Client: A tyrosine on a target helix sits ringed by residues from both antibody chains. The target is tRNA-dihydrouridine synthase from an uncultured Campylobacter.

Target sequence: EIKTGERASDALKREVVLYHFSQMLSHYGSHGVAIFRKHLHEYSKGRENAASFREQINHVTTESEMTRLIEKFFS

Starting antibody Fv: VH: QVQLTESGPGLVAPSQSLSITCTVSGFSLSSNFVHWVRQPPGKGLEWLVVISLRGYGFYNSALKSRLSISKDNSKSQVFLKMNSLQTDDTAMYYCARGVNMDYWGQGTTLTVSS VL: DIELTQSPATLSVTPGDSVSLSCRASQSVGTYLHWYQQKSHESPRLLIKYASTLESGIPSRFSGSGSGTDFTLSINSVETEDFGMYFCQQNLDFPLTFGGGTKLEIK

Predicted structure:
């Protein structure tokens, strides 16, 4: 059976973003966190609270904190 | 030791459904993506779906209406269902670990024939 | 969908030769391009990830290069165990796609 708990485009976007973040960590290791900030700036364009989100992620250096911010912003 | 093992019915009649299972060991489904990929005899590889860490499926859109994916983390199993089988669904079906597909199972053959 | 075109379809060589296999993408995939080897009756095996990073356990005679749309897998001094199929795969955009493959065979 198809999983159907999520229908909002934000939930789908969140899962795409998290997949991409996993690729960055796989590719660059812990440096992937900082490198991914540029991609998150692009993903956040046009969304409510994007400027606040961009401020928050600019100083994040850990996978766990970045994951938490992504999950919150794209909820 | 990382291992993936596919199991399925082998032979299925047209119009019926496929259910195949990927059983994994040596890694956790809560922290690793798993893909399904198929290969018709003598042909190339076709990506079908990946299941995310939270259990969401990203499906190949050409097949999305017929596919569903789920998993049971505690049993270390990923489940693929495909409905409305046709003869051109005959292929080897593989599961593969992680965003890079760095480990693959040995595959399980599906033959769709009347 | 991003199409990957591999050439040549078949490459016949003698052990000891050095070869290059081509993969071209219909649109840029950056460096999100992987290479897999598949020997007869076996599952695919990851060789090169992210265009140029050699996977652990893969012999150093394999190397990858390229970015954007043009990618090359090189094998320096082909060994008998290298004969088989080689596939490129892009992992930038869903659906993930594979190239059609290049068969490396003994001359």

Consultant: That is target Y19, flanked by E15 and Q23. Numbering runs sequentially along each chain, without an antibody scheme. All structures and binding effects here are computed predictions, not measurements.

Client: The first round changes R to N at heavy-chain position 54, where arginine sits near the similarly charged target R14. Is that an improvement or a regression?

Consultant: Neither; predicted binding is on par, so the starting design remains the parent, our best so far. N54 hydrogen-bonds to target E15 and rests against it, but any relief of repulsion apparently counts for little.

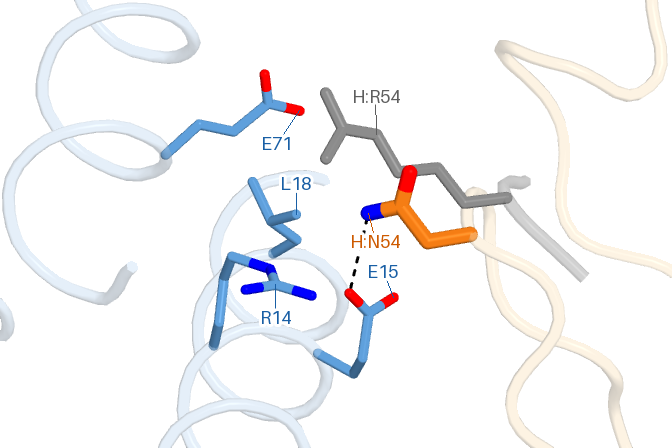
R to N at heavy-chain position 54, with the old side chain gray, the new orange, and target R14, E15, L18 and E71 blue. The close-ups each come from a single predicted structure, whose polar contacts are dashed; the text counts only contacts that most of the models share.

Client: Light-chain F94 lies against target Y19. Does F to Y at position 94 disrupt association?

Consultant: Yes, severely in the prediction, and no reliable pose emerges. The added hydroxyl may crowd this spot or be buried without a partner.

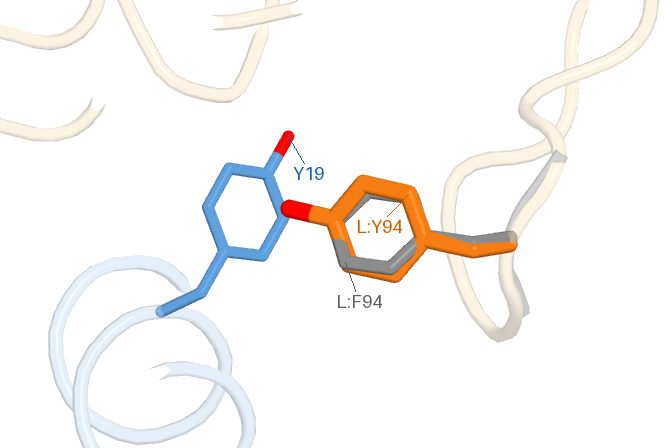
F to Y at light-chain position 94, overlaid on the parent's pose beside target Y19.

Client: What happens with heavy-chain F to D at position 33 and F to Y at 58? F33 touches target Y19 and S22; F58 covers target L12, E15 and V16.

Consultant: Predicted binding stays put, and the parent stands. The pose changes, though: D33 grazes target L12, while Y58 meets target A11 and L12 and hydrogen-bonds to E15. These edits need not be harmless in the original arrangement.

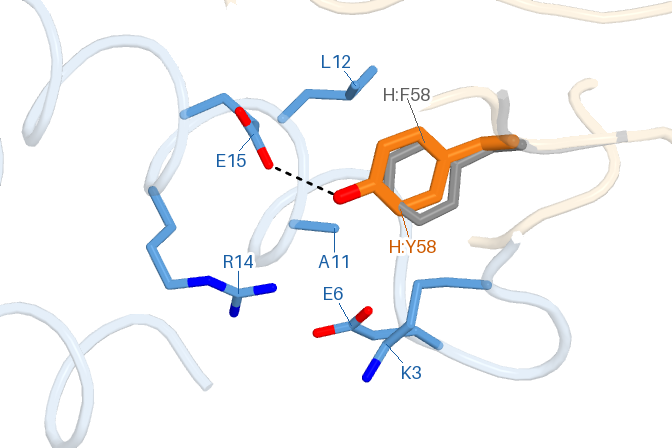
F to Y at heavy-chain position 58 near target A11, L12 and E15, with the parent overlaid on the new pose.

Client: Take heavy-chain R to E at position 54, F to I at 58 and N to L at 100, plus light-chain N to D at 91. N100 hydrogen-bonds to target S26, and N91 to target Y19 and Q23. Is binding lost?

Consultant: Yes, predicted binding declines sharply, with no dependable pose. Disturbing those hydrogen bonds is a plausible cause, but no edit is isolated.

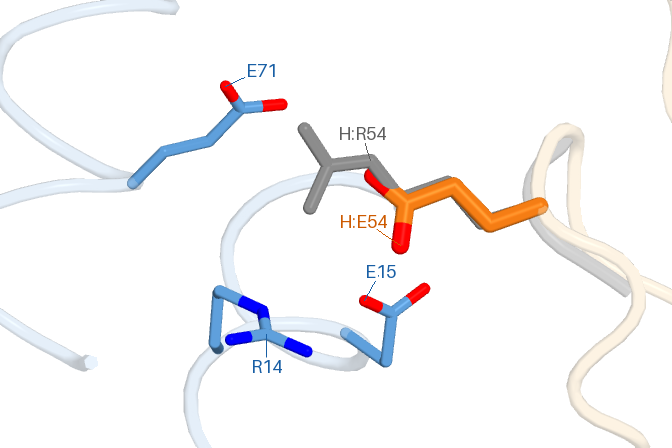
R to E at heavy-chain position 54, overlaid on the parent's pose near target R14, E15 and E71.

Client: Now heavy-chain H to D at position 35 and R to Y at 54, with light-chain N to S at 91 and F to S at 94. H35, N91 and F94 all touch target Y19. Tighter or looser?

Consultant: Much looser, as modelled, and the placement is uncertain. Shrinking several neighbours of target Y19 probably dismantles its pocket.

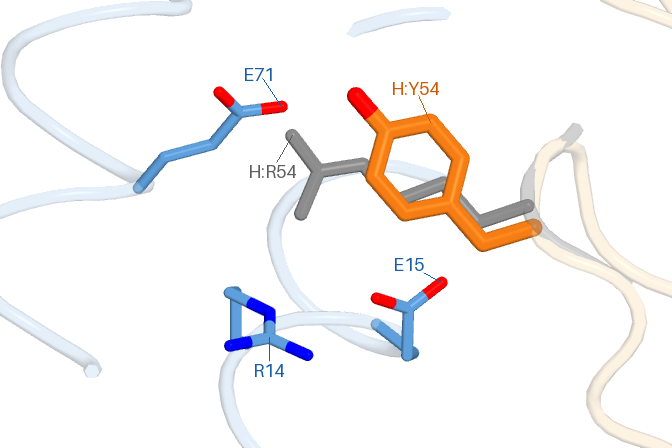
R to Y at heavy-chain position 54, overlaid on the parent's pose near target R14, E15 and E71.

Client: Consider V to P at heavy-chain position 99 and L to N at light-chain 92. V99 touches target Y19, S22 and Q23; L92 has no lasting contact. Improvement or regression?

Consultant: A predicted improvement, making this the parent. P99 keeps those contacts, reaches target S26 and adds a backbone hydrogen bond to target Y19. N92 makes no lasting contact either. Either edit might help by settling its loop.

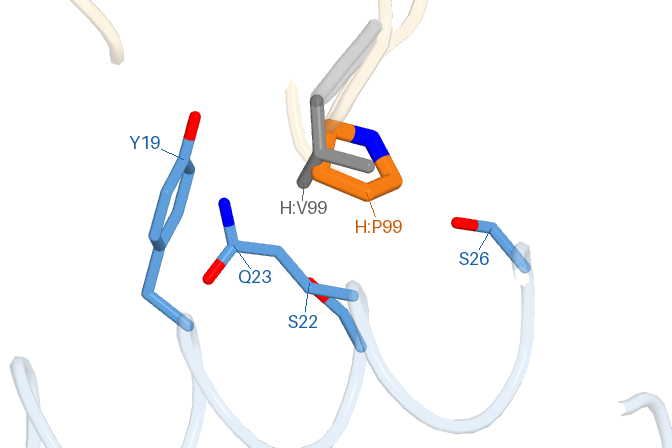
V to P at heavy-chain position 99, with target Y19, S22, Q23 and S26.

Client: Does F to L at heavy-chain position 33, replacing the ring against target Y19 and S22, disrupt association?

Consultant: Yes, predicted association suffers badly. The pose shifts, putting L33 against target E15. The original arrangement seems to need a ring here; the aspartate variant also moved.

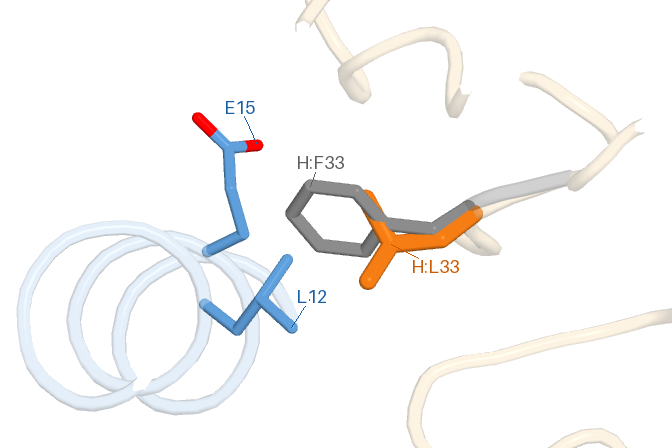
F to L at heavy-chain position 33 near target L12 and E15, with the parent overlaid on the new pose.

Client: What happens with heavy-chain H to V at position 35 and V to Y at 50? H35 rests on target Y19, which V50 only brushes.

Consultant: Predicted binding drops steeply, leaving no trustworthy pose. The bulky new tyrosine may occupy space that target Y19 needs, though losing histidine could also matter.

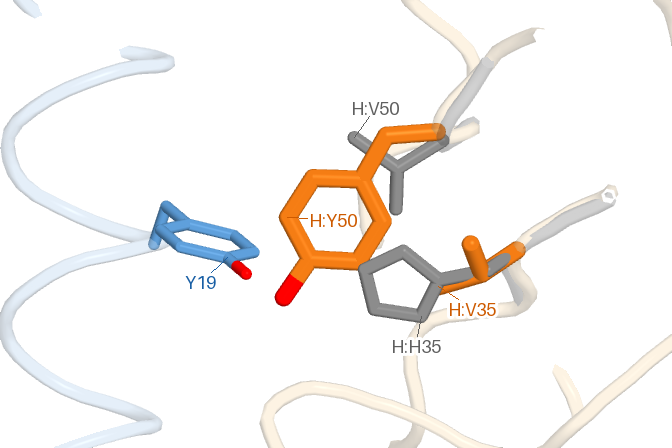
Heavy-chain V to Y at position 50 and H to V at 35, overlaid on the parent's pose beside target Y19.

Client: Is binding lost with just F to I at heavy-chain position 58, over target L12, E15 and V16?

Consultant: No, a gain is predicted, and this becomes the parent. I58 keeps those neighbours, and light-chain F94 now reaches target V16, although heavy-chain P99 leaves target S26. A smaller, branched hydrophobic group may let the helix seat better.

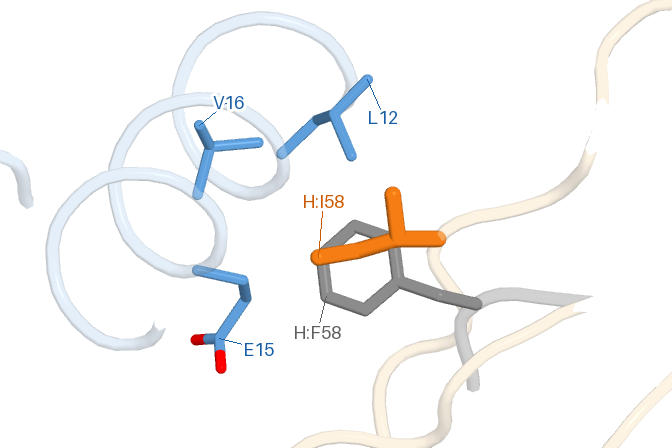
F to I at heavy-chain position 58, with target L12, E15 and V16.

Client: This round combines heavy-chain F to Q at position 33 and R to H at 54 with light-chain Y to G at 50 and F to Y at 94. Both phenylalanines touch target Y19, R54 now forms a salt bridge with target E15, and Y50 hydrogen-bonds to target Q23 and S26. Tighter or looser?

Consultant: Far looser in the prediction, without a credible pose. The edit at 94 was damaging alone and might suffice to explain it.

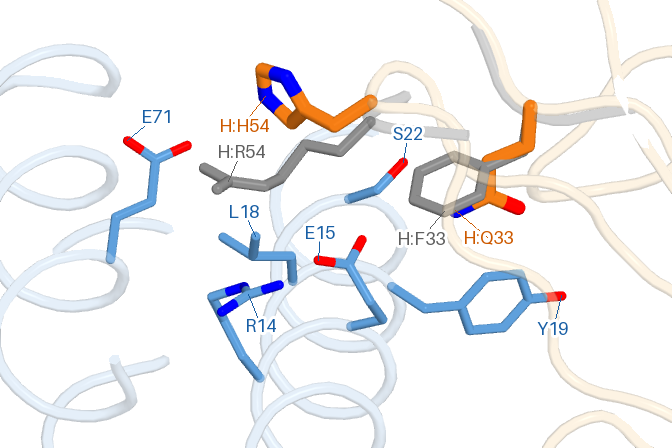
Heavy-chain R to H at position 54 and F to Q at 33, overlaid on the parent's pose near target E15, Y19 and S22.

Client: Next come heavy-chain S to F at position 52, Y to L at 56 and P to L at 99, plus light-chain Y to R at 50. S52 hydrogen-bonds to target E15, Y56 touches target A11 and E15, and the others meet target Q23. Improvement or regression?

Consultant: A large predicted regression, with the pose unresolved. Hydrogen bonds on both sides of target Y19 may be lost.

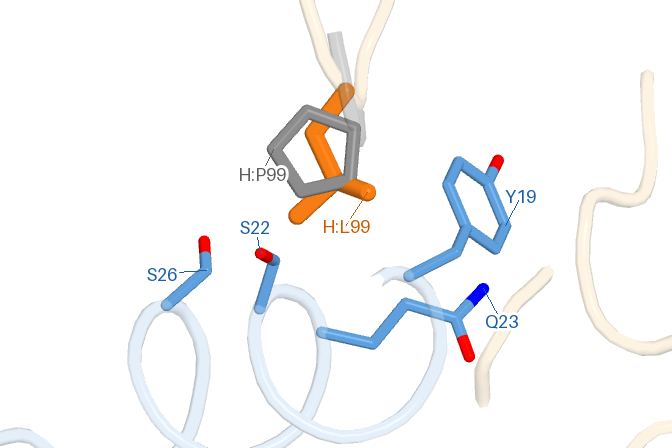
P to L at heavy-chain position 99, with target Y19, S22, Q23 and S26.

Client: Take heavy-chain F to Y at position 33, Y to F at 56 and P to V at 99, with light-chain D to Q at 93. F33 and P99 border target Y19, Y56 meets target A11 and E15, and D93 has no stable contact. Is association disrupted?

Consultant: No, it is predicted to strengthen, giving a new parent. Y33 hydrogen-bonds to the target backbone at L18 and Y19, F56 adds target L12, and heavy-chain R54 leaves target R14 for L18. Q93 remains disengaged. V99 retains the backbone hydrogen bond, so that bond does not require proline. The new contacts plausibly help, but no edit earns sole credit.

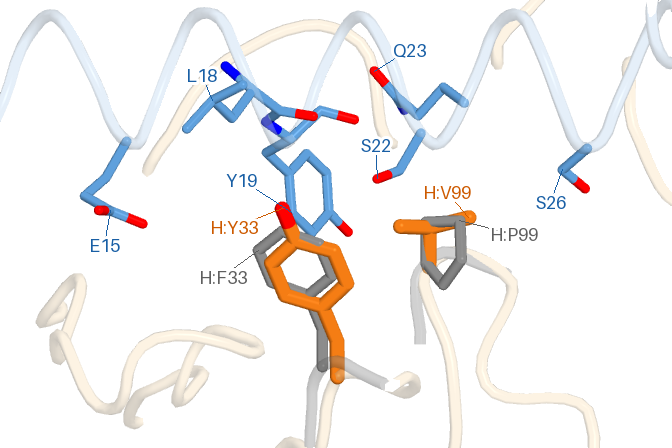
Heavy-chain P to V at position 99 and F to Y at 33, with target L18, Y19, S22 and Q23.

Client: What happens with heavy-chain V to I at position 50 and N to Y at 100, plus light-chain Y to F at 32 and Y to S at 50? In order, they contact target Y19; S26; Q23 and M24; and Q23, S26 and H27.

Consultant: Predicted binding goes down. I50 keeps target Y19, Y100 hydrogen-bonds to the target backbone at S26 and H27, and light-chain S50 to target H27. However, F32 loses target M24, while target Y19 loses heavy-chain H35 and its bond to V99. New peripheral bonds apparently cannot offset a loosened centre.

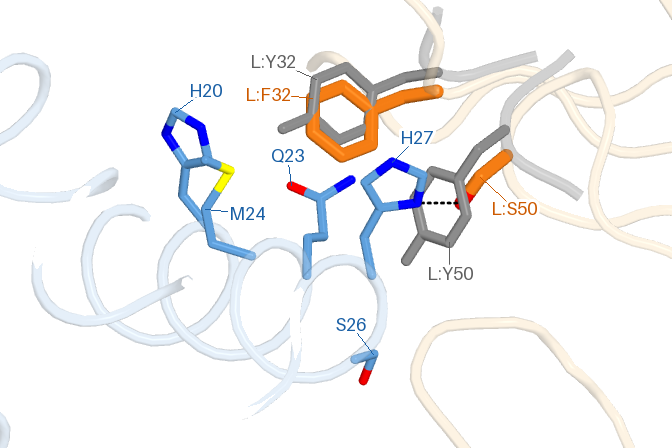
Light-chain Y to F at position 32 and Y to S at 50, with target Q23, M24, S26 and H27.

Client: Heavy-chain R54 pairs with target E15 and leans on L18. Is binding lost with R to H at position 54 alone?

Consultant: Yes, computed binding falls sharply. The pose changes, with H54 hydrogen-bonding to target Y43. Losing the salt bridge may matter in this parent; asparagine was tolerated in one that lacked it.

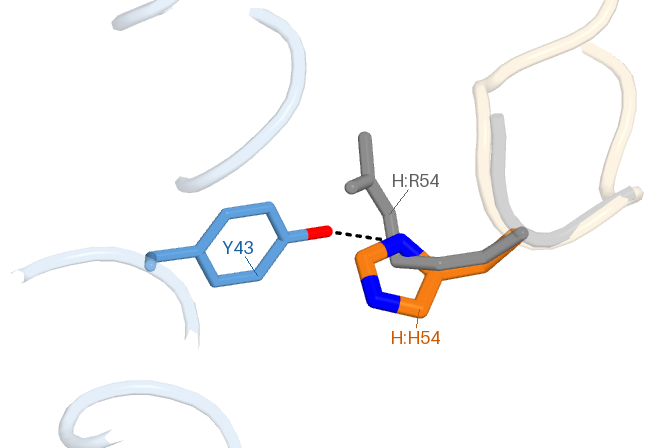
R to H at heavy-chain position 54 beside target Y43, with the parent overlaid on the new pose.

Client: And light-chain Y to E at position 32 with Y to W at 50? Y32 touches target Q23 and M24; Y50 hydrogen-bonds to target S26 and the Q23 backbone. Tighter or looser?

Consultant: Much looser, by prediction. E32 hydrogen-bonds to target Q23, but W50 merely lies against target Q23, M24 and H27, and light-chain N91 loses its bond to target Y19. Extra ring area seems a poor substitute for the hydroxyl.

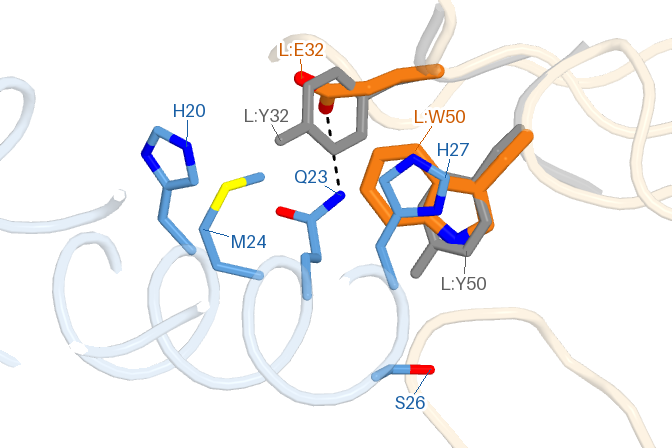
Light-chain Y to W at position 50 and Y to E at 32, with target Q23, M24, S26 and H27.

Client: Consider F to R at heavy-chain position 56 and F to L at light-chain 94. F56 covers target A11, L12 and E15; F94 touches target V16 and Y19. Improvement or regression?

Consultant: A large predicted regression. R56 keeps only target E15, L94 only target V16, and heavy-chain R54 switches its salt bridge to target E71. Reduced hydrophobic packing probably contributes.

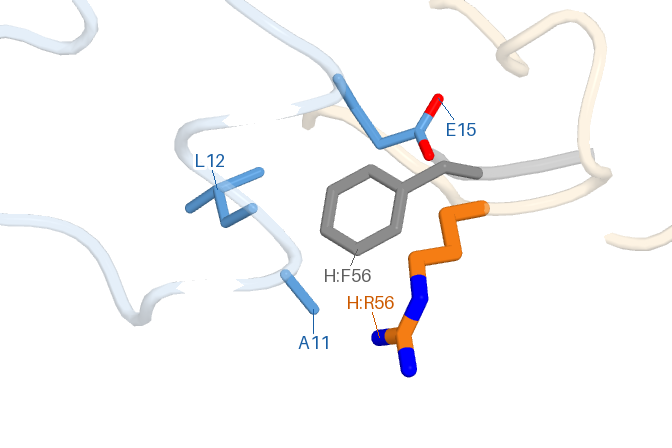
F to R at heavy-chain position 56, with target A11, L12 and E15.

Client: Which design is best overall?

Consultant: The current parent, predicted to bind far better than the start, with a confidently modelled interface. It carries heavy-chain Y33, F56 and I58 and light-chain N92 and Q93.

Its sequence: VH: QVQLTESGPGLVAPSQSLSITCTVSGFSLSSNYVHWVRQPPGKGLEWLVVISLRGFGIYNSALKSRLSISKDNSKSQVFLKMNSLQTDDTAMYYCARGVNMDYWGQGTTLTVSS VL: DIELTQSPATLSVTPGDSVSLSCRASQSVGTYLHWYQQKSHESPRLLIKYASTLESGIPSRFSGSGSGTDFTLSINSVETEDFGMYFCQQNNQFPLTFGGGTKLEIK

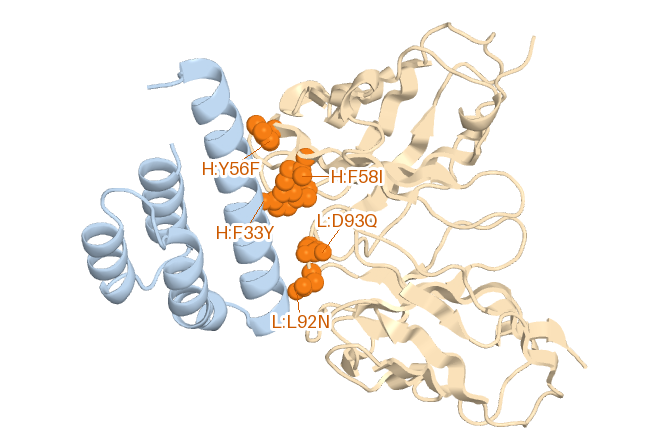
The final complex, with the target pale blue, the binder pale orange and side chains differing from the start as orange spheres.

Client: What does this target want from a binder?

Consultant: The predictions favor enclosing target Y19 with rings at heavy-chain Y33 and H35 and light-chain F94, compact heavy-chain V50 and V99, and hydrogen-bonding light-chain N91.

On one side, they favor hydrophobic heavy-chain F56 and I58 over target A11, L12 and V16, with small polar S52 and positive R54 of the heavy chain engaging target E15. On the other, light-chain Y32 covers target Q23 and M24, while light-chain Y50 and heavy-chain N100 hydrogen-bond to target S26.

They argue against tyrosine at light-chain 94, leucine at heavy-chain 33 and histidine at heavy-chain 54. Less directly, combined edits warn against replacing light-chain Y50, and against crowding or hollowing out the pocket for target Y19.